# Side-chain replacements in a minibinder against a bacterial CYTH domain-containing protein

The target was a bacterial CYTH domain-containing protein, or possibly one domain of it. Its binding site consisted mostly of helices, with adjoining loop and strand residues.

Target sequence: MNIQQPTVDLLKEKAFLGREFLTWLWFRSEEGGHFVSESGPDGISVSLERFMVLDGGEGLSSETVTCRGLQTELTEAKSALRTGKKVARAHIRLTTGEGEWRFTLDGATLDIKSLKPPATGDQSGEEMEDLALEARILERAYLIEQAVVAVDSLFKAFLLCRTDPQAWKQEKKAISRWIWKESA

Starting 89-residue binder: MRSLEDVLIGQLREALEELAEESGIDVGPLLEALDSPPPATIRISPDSIELELRHPDYTLTYRISFGPGASFISDSPEPRREVEIERRR

Co-folded model of the target and the binder:
């Protein structure tokens, strides 16, 4: 498995694509939030929870909507989408067979911030054997890399849709219907 | 299950076929190159995505320009798609 160049660095220049991506990700998370077939390797499950910031983008009005929670704020976030705003930043819960990551993604850079990877089962031990400490450091580094790989996979899934005219046309229609859908 | 590279190569093939119909240029060698393509370079910039294939005789570039981005609540312009063919010496 040859790892491609980190897509995160390339995304730092994709401000409007990042906001499209985060909005699409919210839509997909409400449609099940799964991004790999169950018949293949462990899938990625995504939820946008607790915190979202929506805005109109760079060069537009500085109107910003911040949503921090559950029912009432989801209604306000949907109303913001109906005015043309997009998700500019969101807290993401990402789950795979290896555990649960929590982090914040910024649409302007797609930088992963405040990353909380799955627990390694050990906290800190000042008196550890060198091999046990080294193994824990490597495991933590691996788990951090998996968050980057997962975000890259999500963005690639978005690009597969975004670059295909037929798929994107259908996806935009589905997103539009979702935006205008009333929660009854 | 298509990769982003496969999707872009397929679009490049369609663009080459359209170019041949419009201009009369023989794109046969270029189309054959797409059947066993060299590894693609995909470059993402603020407003576009670009696929580059470096063939011994040609450099093929396929570019999708997204413009001001999509709107989810109204009509928005379709991305512009361009093919560039550069003969290598």
């Amino acid at each position: 498995m040859n790892i491609q160049q980190p897509t995160v660095d390339l995304l730092k220049e994709k401000a409007f694509l990042g906001r499209e991506f985060l909005t699409w990700l919210w839509f997909r998370s409400e449609e099940g939030g799964h991004f790999v077939s169950e018949s293949g390797p462990d899938g990625i499950s995504v939820s946008l929870e607790r915190f979202m910031v929506l805005d109109g983008g760079e060069g537009l009005s500085s109107e910003t909507v911040t949503c921090r929670g559950l029912q009432t704020e989801l209604t306000e976030a949907k109303s913001a989408l109906r005015t043309g705003k997009k998700v500019a930043r969101a807290h993401i819960r990402l789950t795979t067979g290896e555990g649960e990551w929590r982090f914040t993604l910024d649409g302007a850079t797609l930088d992963i911030k405040s990353l909380k990877p799955p627990a390694t089962g050990d906290q800190s031990g000042e008196e550890m054997e060198d091999l046990a400490l080294e193994a824990r450091i490597l495991e933590r580094a691996y788990l951090i890399e998996q968050a980057v790989v997962a975000v890259d996979s999500l963005f690639k899934a978005f690009l597969l849709c975004r670059t295909d005219p037929q798929a994107w046309k259908q996806e935009k229609k589905a997103i539009s219907r979702w935006i205008w859908k009333e929660s009854a | 299950m298509r990769s982003l590279e496969d999707v872009l190569i397929g679009q490049l093939r369609e663009a080459l076929e359209e170019l041949a119909e419009e201009s009369g240029i023989d794109v046969g060698p270029l189309l054959e190159a797409l059947d066993s393509p060299p590894p693609a370079t995909i470059r993402i910039s603020p407003d576009s995505i670009e696929l580059e294939l470096r063939h011994p005789d040609y450099t093929l570039t396929y570019r999708i320009s997204f413009g001001p981005g999509a709107s989810f609540i109204s009509d928005s312009p379709e991305p512009r798609r361009e093919v560039e063919i550069e003969r290598r010496r």

All structures and binding outcomes described here were computed, and none was measured. Each design introduced replacements into the best binder so far, the incumbent, and was compared with it.

## 1. Binder positions 4, 11 and 81

Changing leucine 4 to tyrosine, glutamine 11 to valine and arginine 81 to tyrosine left a much weaker predicted binder. In the incumbent's first helix, Leu4 lay against target Leu159, Leu160 and Thr163, and Gln11 hydrogen-bonded to the Thr163 backbone, which valine's side chain cannot do. Binder Arg81, on the fourth strand, touched target Pro165. The variant could not be placed reliably, so the cause remained unresolved.

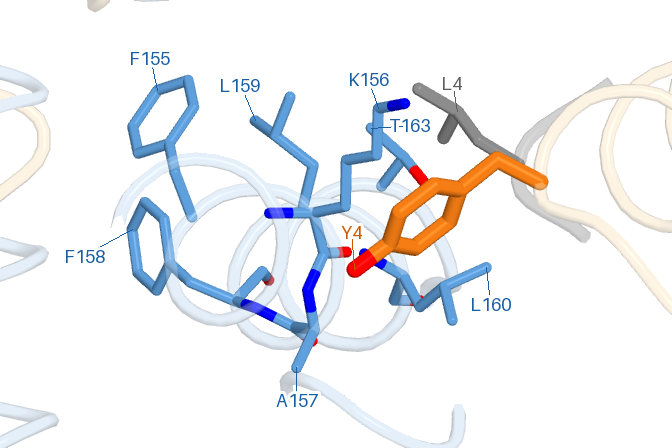
Leucine 4 to tyrosine, overlaid on the earlier pose near target Leu159, Leu160 and Thr163, with the old side chain gray, the new orange and target residues blue. Throughout, dashed lines are the polar contacts of just the one model drawn; the text follows the consensus of the predictions, so the two can differ.

## 2. Binder positions 5, 33 and 73

For predicted binding, changing glutamate 5 to isoleucine, alanine 33 to isoleucine and isoleucine 73 to leucine was harmful. Neither helical position, 5 or 33, touched the target consistently. In the loop, Leu73 kept target Arg82 and Ile179 but lost Thr83 and Gly84, and binder Phe72 lost its contacts with target Lys172 and Ser176. Isoleucine's branching near the backbone may have fitted better.

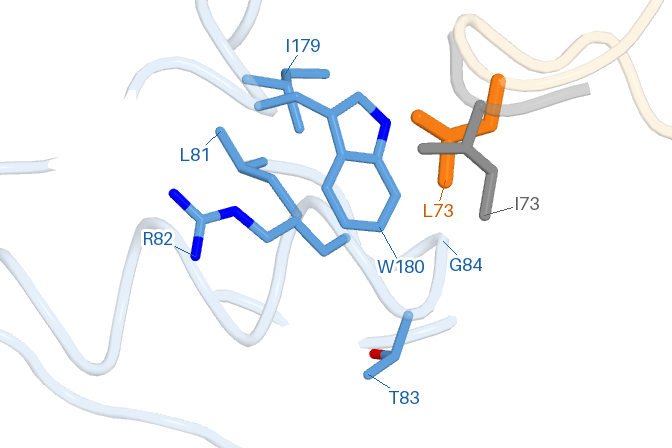
Isoleucine 73 to leucine, with target Arg82, Thr83, Gly84 and Ile179.

## 3. Binder positions 72 and 73

With phenylalanine 72 changed to asparagine and isoleucine 73 to tyrosine, the modelled interaction was greatly weakened. Binder Phe72 had nestled among target Glu20, Thr23, Lys86, Trp168, Lys172, Ile175 and Ile179. No dependable binding arrangement emerged for the variant. Small, polar asparagine probably could not fill this pocket, although the bulkier tyrosine next door may also have contributed.

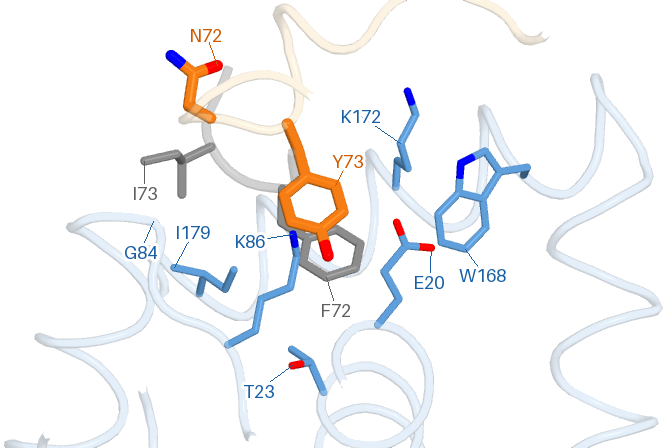
Phenylalanine 72 to asparagine and isoleucine 73 to tyrosine, overlaid on the earlier pose near target Thr23, Trp168 and Ile179.

## 4. Binder positions 46 and 70

Following replacement of proline 46 by glycine and alanine 70 by serine, the complex was predicted to be more stable, and this design became the incumbent. Both positions lay in loops. Binder Ala70 had hydrogen-bonded to target Glu20 and Lys86 through its backbone; Ser70 reached Glu20 with its hydroxyl and kept the Lys86 bond, but left Trp168. Gly46, like proline, only grazed target Lys14 and Phe16. Either the hydroxyl or a more flexible loop may have helped.

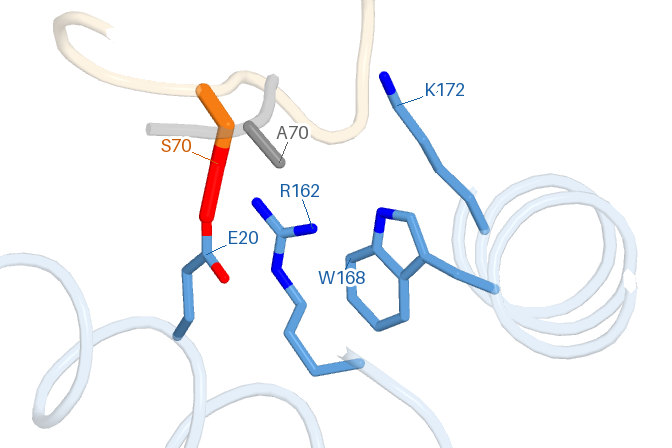
Alanine 70 to serine, with target Glu20, Arg162, Trp168 and Lys172.

## 5. Binder positions 7, 49 and 76

Changing valine 7 to alanine, isoleucine 49 to valine and serine 76 to glutamate made predicted binding stronger, and all three were carried forward. Binder Ser76 had hydrogen-bonded to target Lys172. The longer, charged Glu76 formed salt bridges with Lys172 and Arg162 and a hydrogen bond to Trp168, despite approaching the like-charged Glu20.

Helix residue Ala7 and strand residue Val49 eased away from target Leu160 and Thr163, respectively. Meanwhile, binder Ile44 gained target Phe155 and Leu159, and binder Gly46 bonded to the target's Phe16 backbone. Charge pairing and closer seating were both plausible explanations.

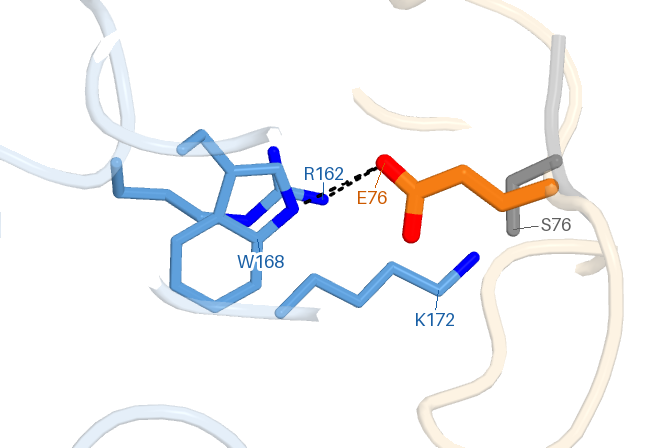
Serine 76 to glutamate, with target Arg162, Trp168 and Lys172.

## 6. Binder positions 66, 71 and 81

Changing phenylalanine 66 to methionine, serine 71 to alanine and arginine 81 to isoleucine left a far weaker predicted binder. Loop residue Met66 kept target Leu17 and Arg162 but lost Phe16, removing an aromatic pairing. Ala71 lacked serine's backbone bond to target Lys172, and Ile81 lost arginine's contacts with target Thr163 and Pro165. The binder also shifted, so no single loss could be blamed.

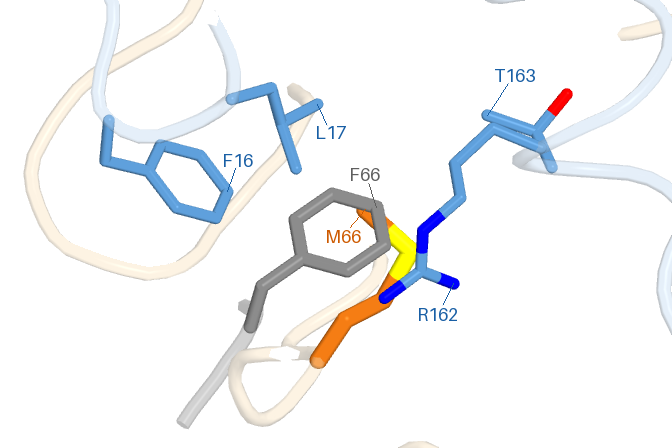
Phenylalanine 66 to methionine, with target Phe16, Leu17 and Arg162.

## 7. Binder positions 47, 76 and 81

Changing aspartate 47 to glutamate, glutamate 76 to aspartate and arginine 81 to asparagine was detrimental to predicted binding. Asp76 retained the salt bridge to target Lys172 but lost Arg162 and Trp168, while Asn81 made no lasting contact; both were probably too short. Glu47 leaned more fully on target Phe16, but neighbouring binder Gly46 lost its backbone bonds to target Phe16 and Leu17.

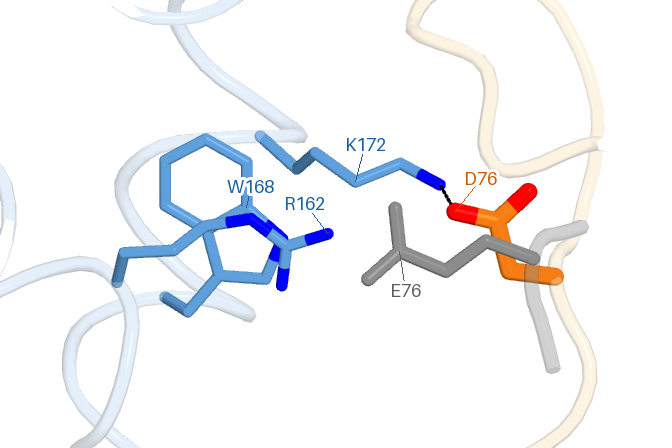
Glutamate 76 to aspartate, with target Arg162, Trp168 and Lys172.

## 8. Binder positions 11 and 46

With glutamine 11 and glycine 46 each changed to phenylalanine, the computed interaction was severely weakened. Phe11 rested on target Thr163, Asp164 and Pro165 but lacked glutamine's hydrogen bonds to Thr163. Phe46 touched target Phe16 without glycine's backbone bonds to Phe16 and Leu17. Added nonpolar bulk apparently did not compensate for the lost hydrogen bonds.

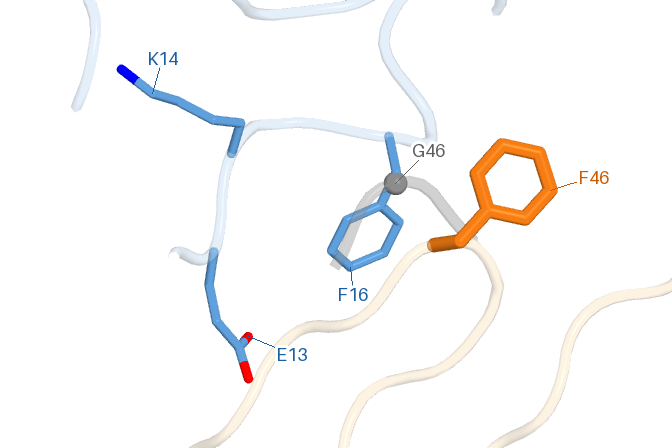
Glycine 46 to phenylalanine, with target Glu13, Lys14 and Phe16.

## 9. Binder positions 68 and 71

After changing proline 68 to glutamate and serine 71 to threonine, the modelled complex was about equally stable, and the incumbent was retained. Loop residue Glu68 formed a salt bridge with target Lys14, where proline had made no consistent contact. Thr71 preserved the backbone bond to target Lys172, while binder Ser70 lost its bond to target Glu20. The gain and loss may have cancelled, or both may have mattered little.

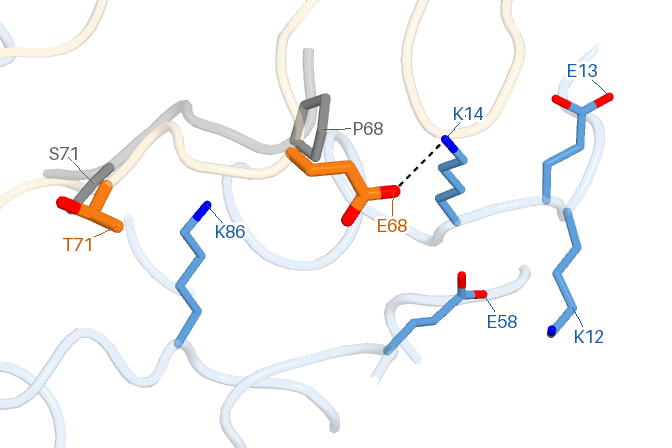
Proline 68 to glutamate and serine 71 to threonine, with target Glu13, Lys14 and Lys86.

## 10. Binder positions 2, 71 and 72

Changing arginine 2 to lysine, serine 71 to leucine and phenylalanine 72 to methionine made predicted binding weaker. Position 2 still only brushed target Leu160. Met72 kept just Ile179 of the target pocket, while Leu71 took over Glu20, Thr23 and Trp168 but gave up the backbone bond to Lys172. The binder shifted towards the target's N-terminal segment and lost its Gly46 backbone bonds. Two aliphatic chains seemed a poor substitute for one ring.

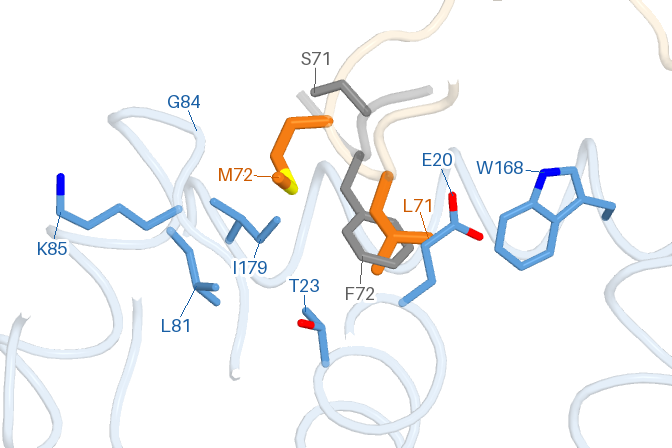
Serine 71 to leucine and phenylalanine 72 to methionine, with target Glu20, Thr23, Trp168 and Ile179.

## 11. Binder positions 7 and 64

Changing alanine 7 to leucine and isoleucine 64 to methionine left a weaker predicted binder. Leu7 reached target Thr163 and Asp164, whereas alanine had merely skimmed Leu160. Strand residue Met64 touched target Thr163, as isoleucine had. Binder Arg81 lost target Thr163 and Pro165, and binder Ser70 lost target Glu20, suggesting that crowding around Thr163 disturbed the fit.

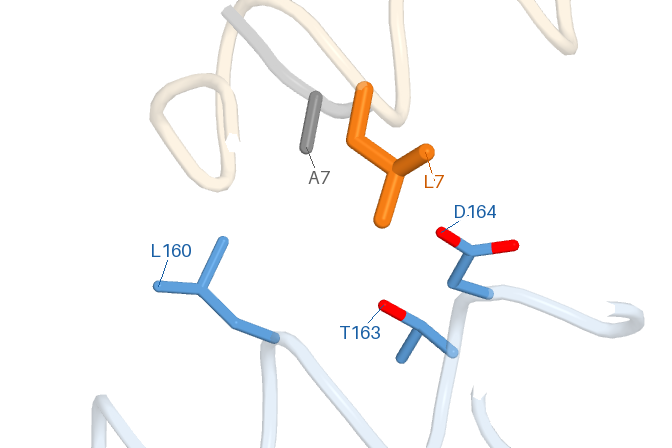
Alanine 7 to leucine, with target Leu160, Thr163 and Asp164.

## 12. Binder positions 48 and 72

Changing serine 48 to leucine and phenylalanine 72 to leucine was unfavourable for predicted binding. Strand position 48 remained in marginal contact with target Leu17. Leu72 kept most of the pocket but no longer reached target Ile179, consistent with its smaller size. Binder Ile73 also lost target Thr83, and binder Glu76 lost its salt bridge to target Lys172.

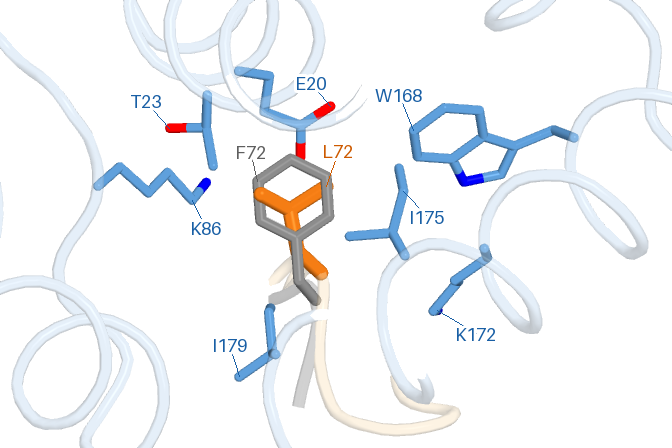
Phenylalanine 72 to leucine, with target Thr23, Trp168, Ile175 and Ile179.

## 13. Binder positions 47 and 67

With aspartate 47 and glycine 67 each changed to asparagine, the predicted interaction was strengthened, and this design became the incumbent. Asn47 settled against target Phe16, which aspartate had only grazed; Asn67, like glycine, scarcely met it. Binder Ser70 lost its bond to target Glu20, and binder Glu76 no longer lay close to that like charge. Reduced repulsion or a neutral residue beside Phe16 may have helped, but these modest changes did not clearly explain the gain.

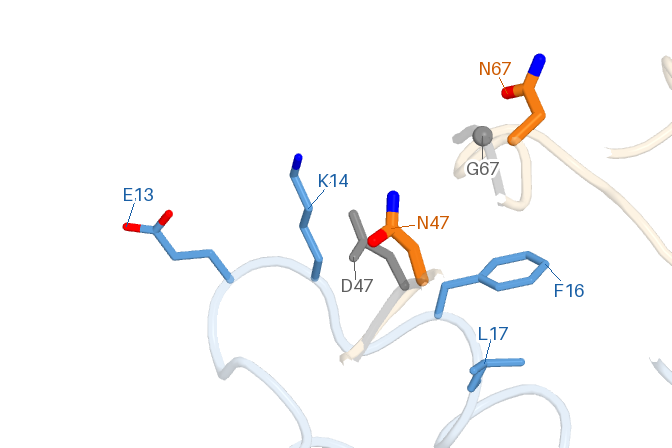
Aspartate 47 to asparagine and glycine 67 to asparagine, with target Lys14, Phe16 and Leu17.

## 14. Binder positions 5, 66 and 81

After changing glutamate 5 to alanine, phenylalanine 66 to proline and arginine 81 to methionine, the computed complex was much less stable. Pro66 kept target Phe16 and Arg162 but lost Leu17. Met81 retained target Pro165 without arginine's hydrogen bond to Thr163. The binder shifted, bringing Ala5 onto target Val8 and breaking the Gly46 backbone bonds. The new contacts apparently could not replace the old.

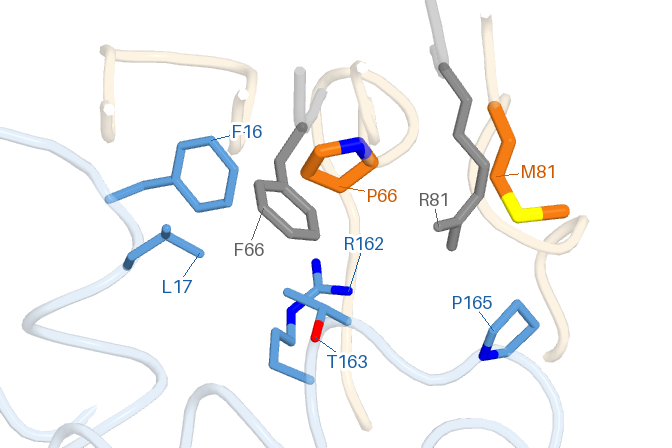
Phenylalanine 66 to proline and arginine 81 to methionine, with target Phe16, Leu17, Thr163 and Pro165.

## 15. Binder positions 2 and 47

Changing arginine 2 and asparagine 47 each to methionine made predicted binding essentially no different, and neither was kept. Met2, like arginine, hardly touched target Leu160. Met47 retained target Phe16 and added Glu13, suggesting that this loop position tolerated differently shaped neutral side chains.

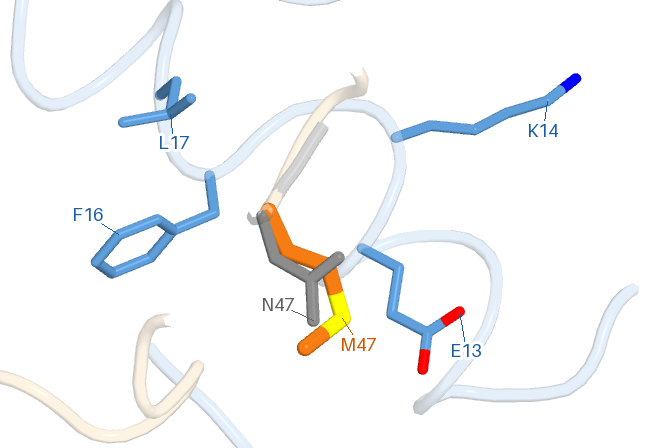
Asparagine 47 to methionine, with target Glu13, Lys14, Phe16 and Leu17.

## The final binder and the target's preferences

Design 13 was the best overall, with a confidently modelled interface and far better predicted binding than the start. It carried Ala7, Gly46, Asn47, Val49, Asn67, Ser70 and Glu76.

Final sequence: MRSLEDALIGQLREALEELAEESGIDVGPLLEALDSPPPATIRISGNSVELELRHPDYTLTYRISFNPGSSFISDEPEPRREVEIERRR

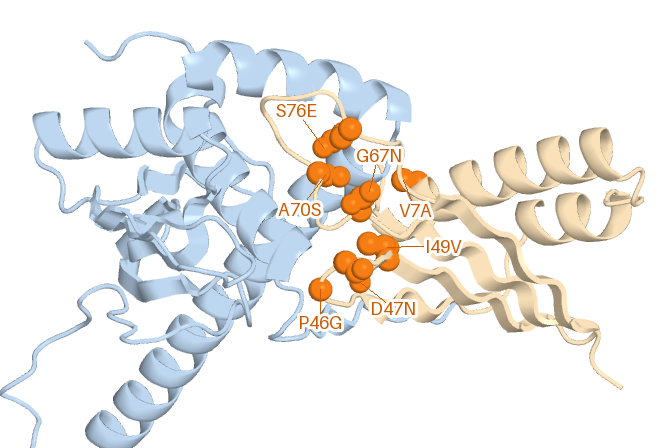
The final complex, with the target pale blue, the binder pale orange and side chains differing from the start as orange spheres.

Because replacements always came in groups, individual preferences remained inferences. The predictions favoured an aromatic ring at binder position 72, filling the pocket lined by target Thr23, Trp168, Ile175 and Ile179, with isoleucine beside it at 73. Near target Phe16 and Leu17, they favoured phenylalanine at 66, glycine at 46 for backbone pairing, and a neutral residue at 47.

Around target Thr163, the preferred binder residues were the hydrogen-bonding Gln11 and Arg81, with Leu4 and Ile44 covering the nonpolar patch at target Leu159. Position 76 was best served by glutamate facing target Lys172. The predictions argued against smaller or non-aromatic residues at 66 and 72, added bulk at 7 and 46, and shortening Arg81 or trading either Thr163 hydrogen-bond donor for nonpolar contact.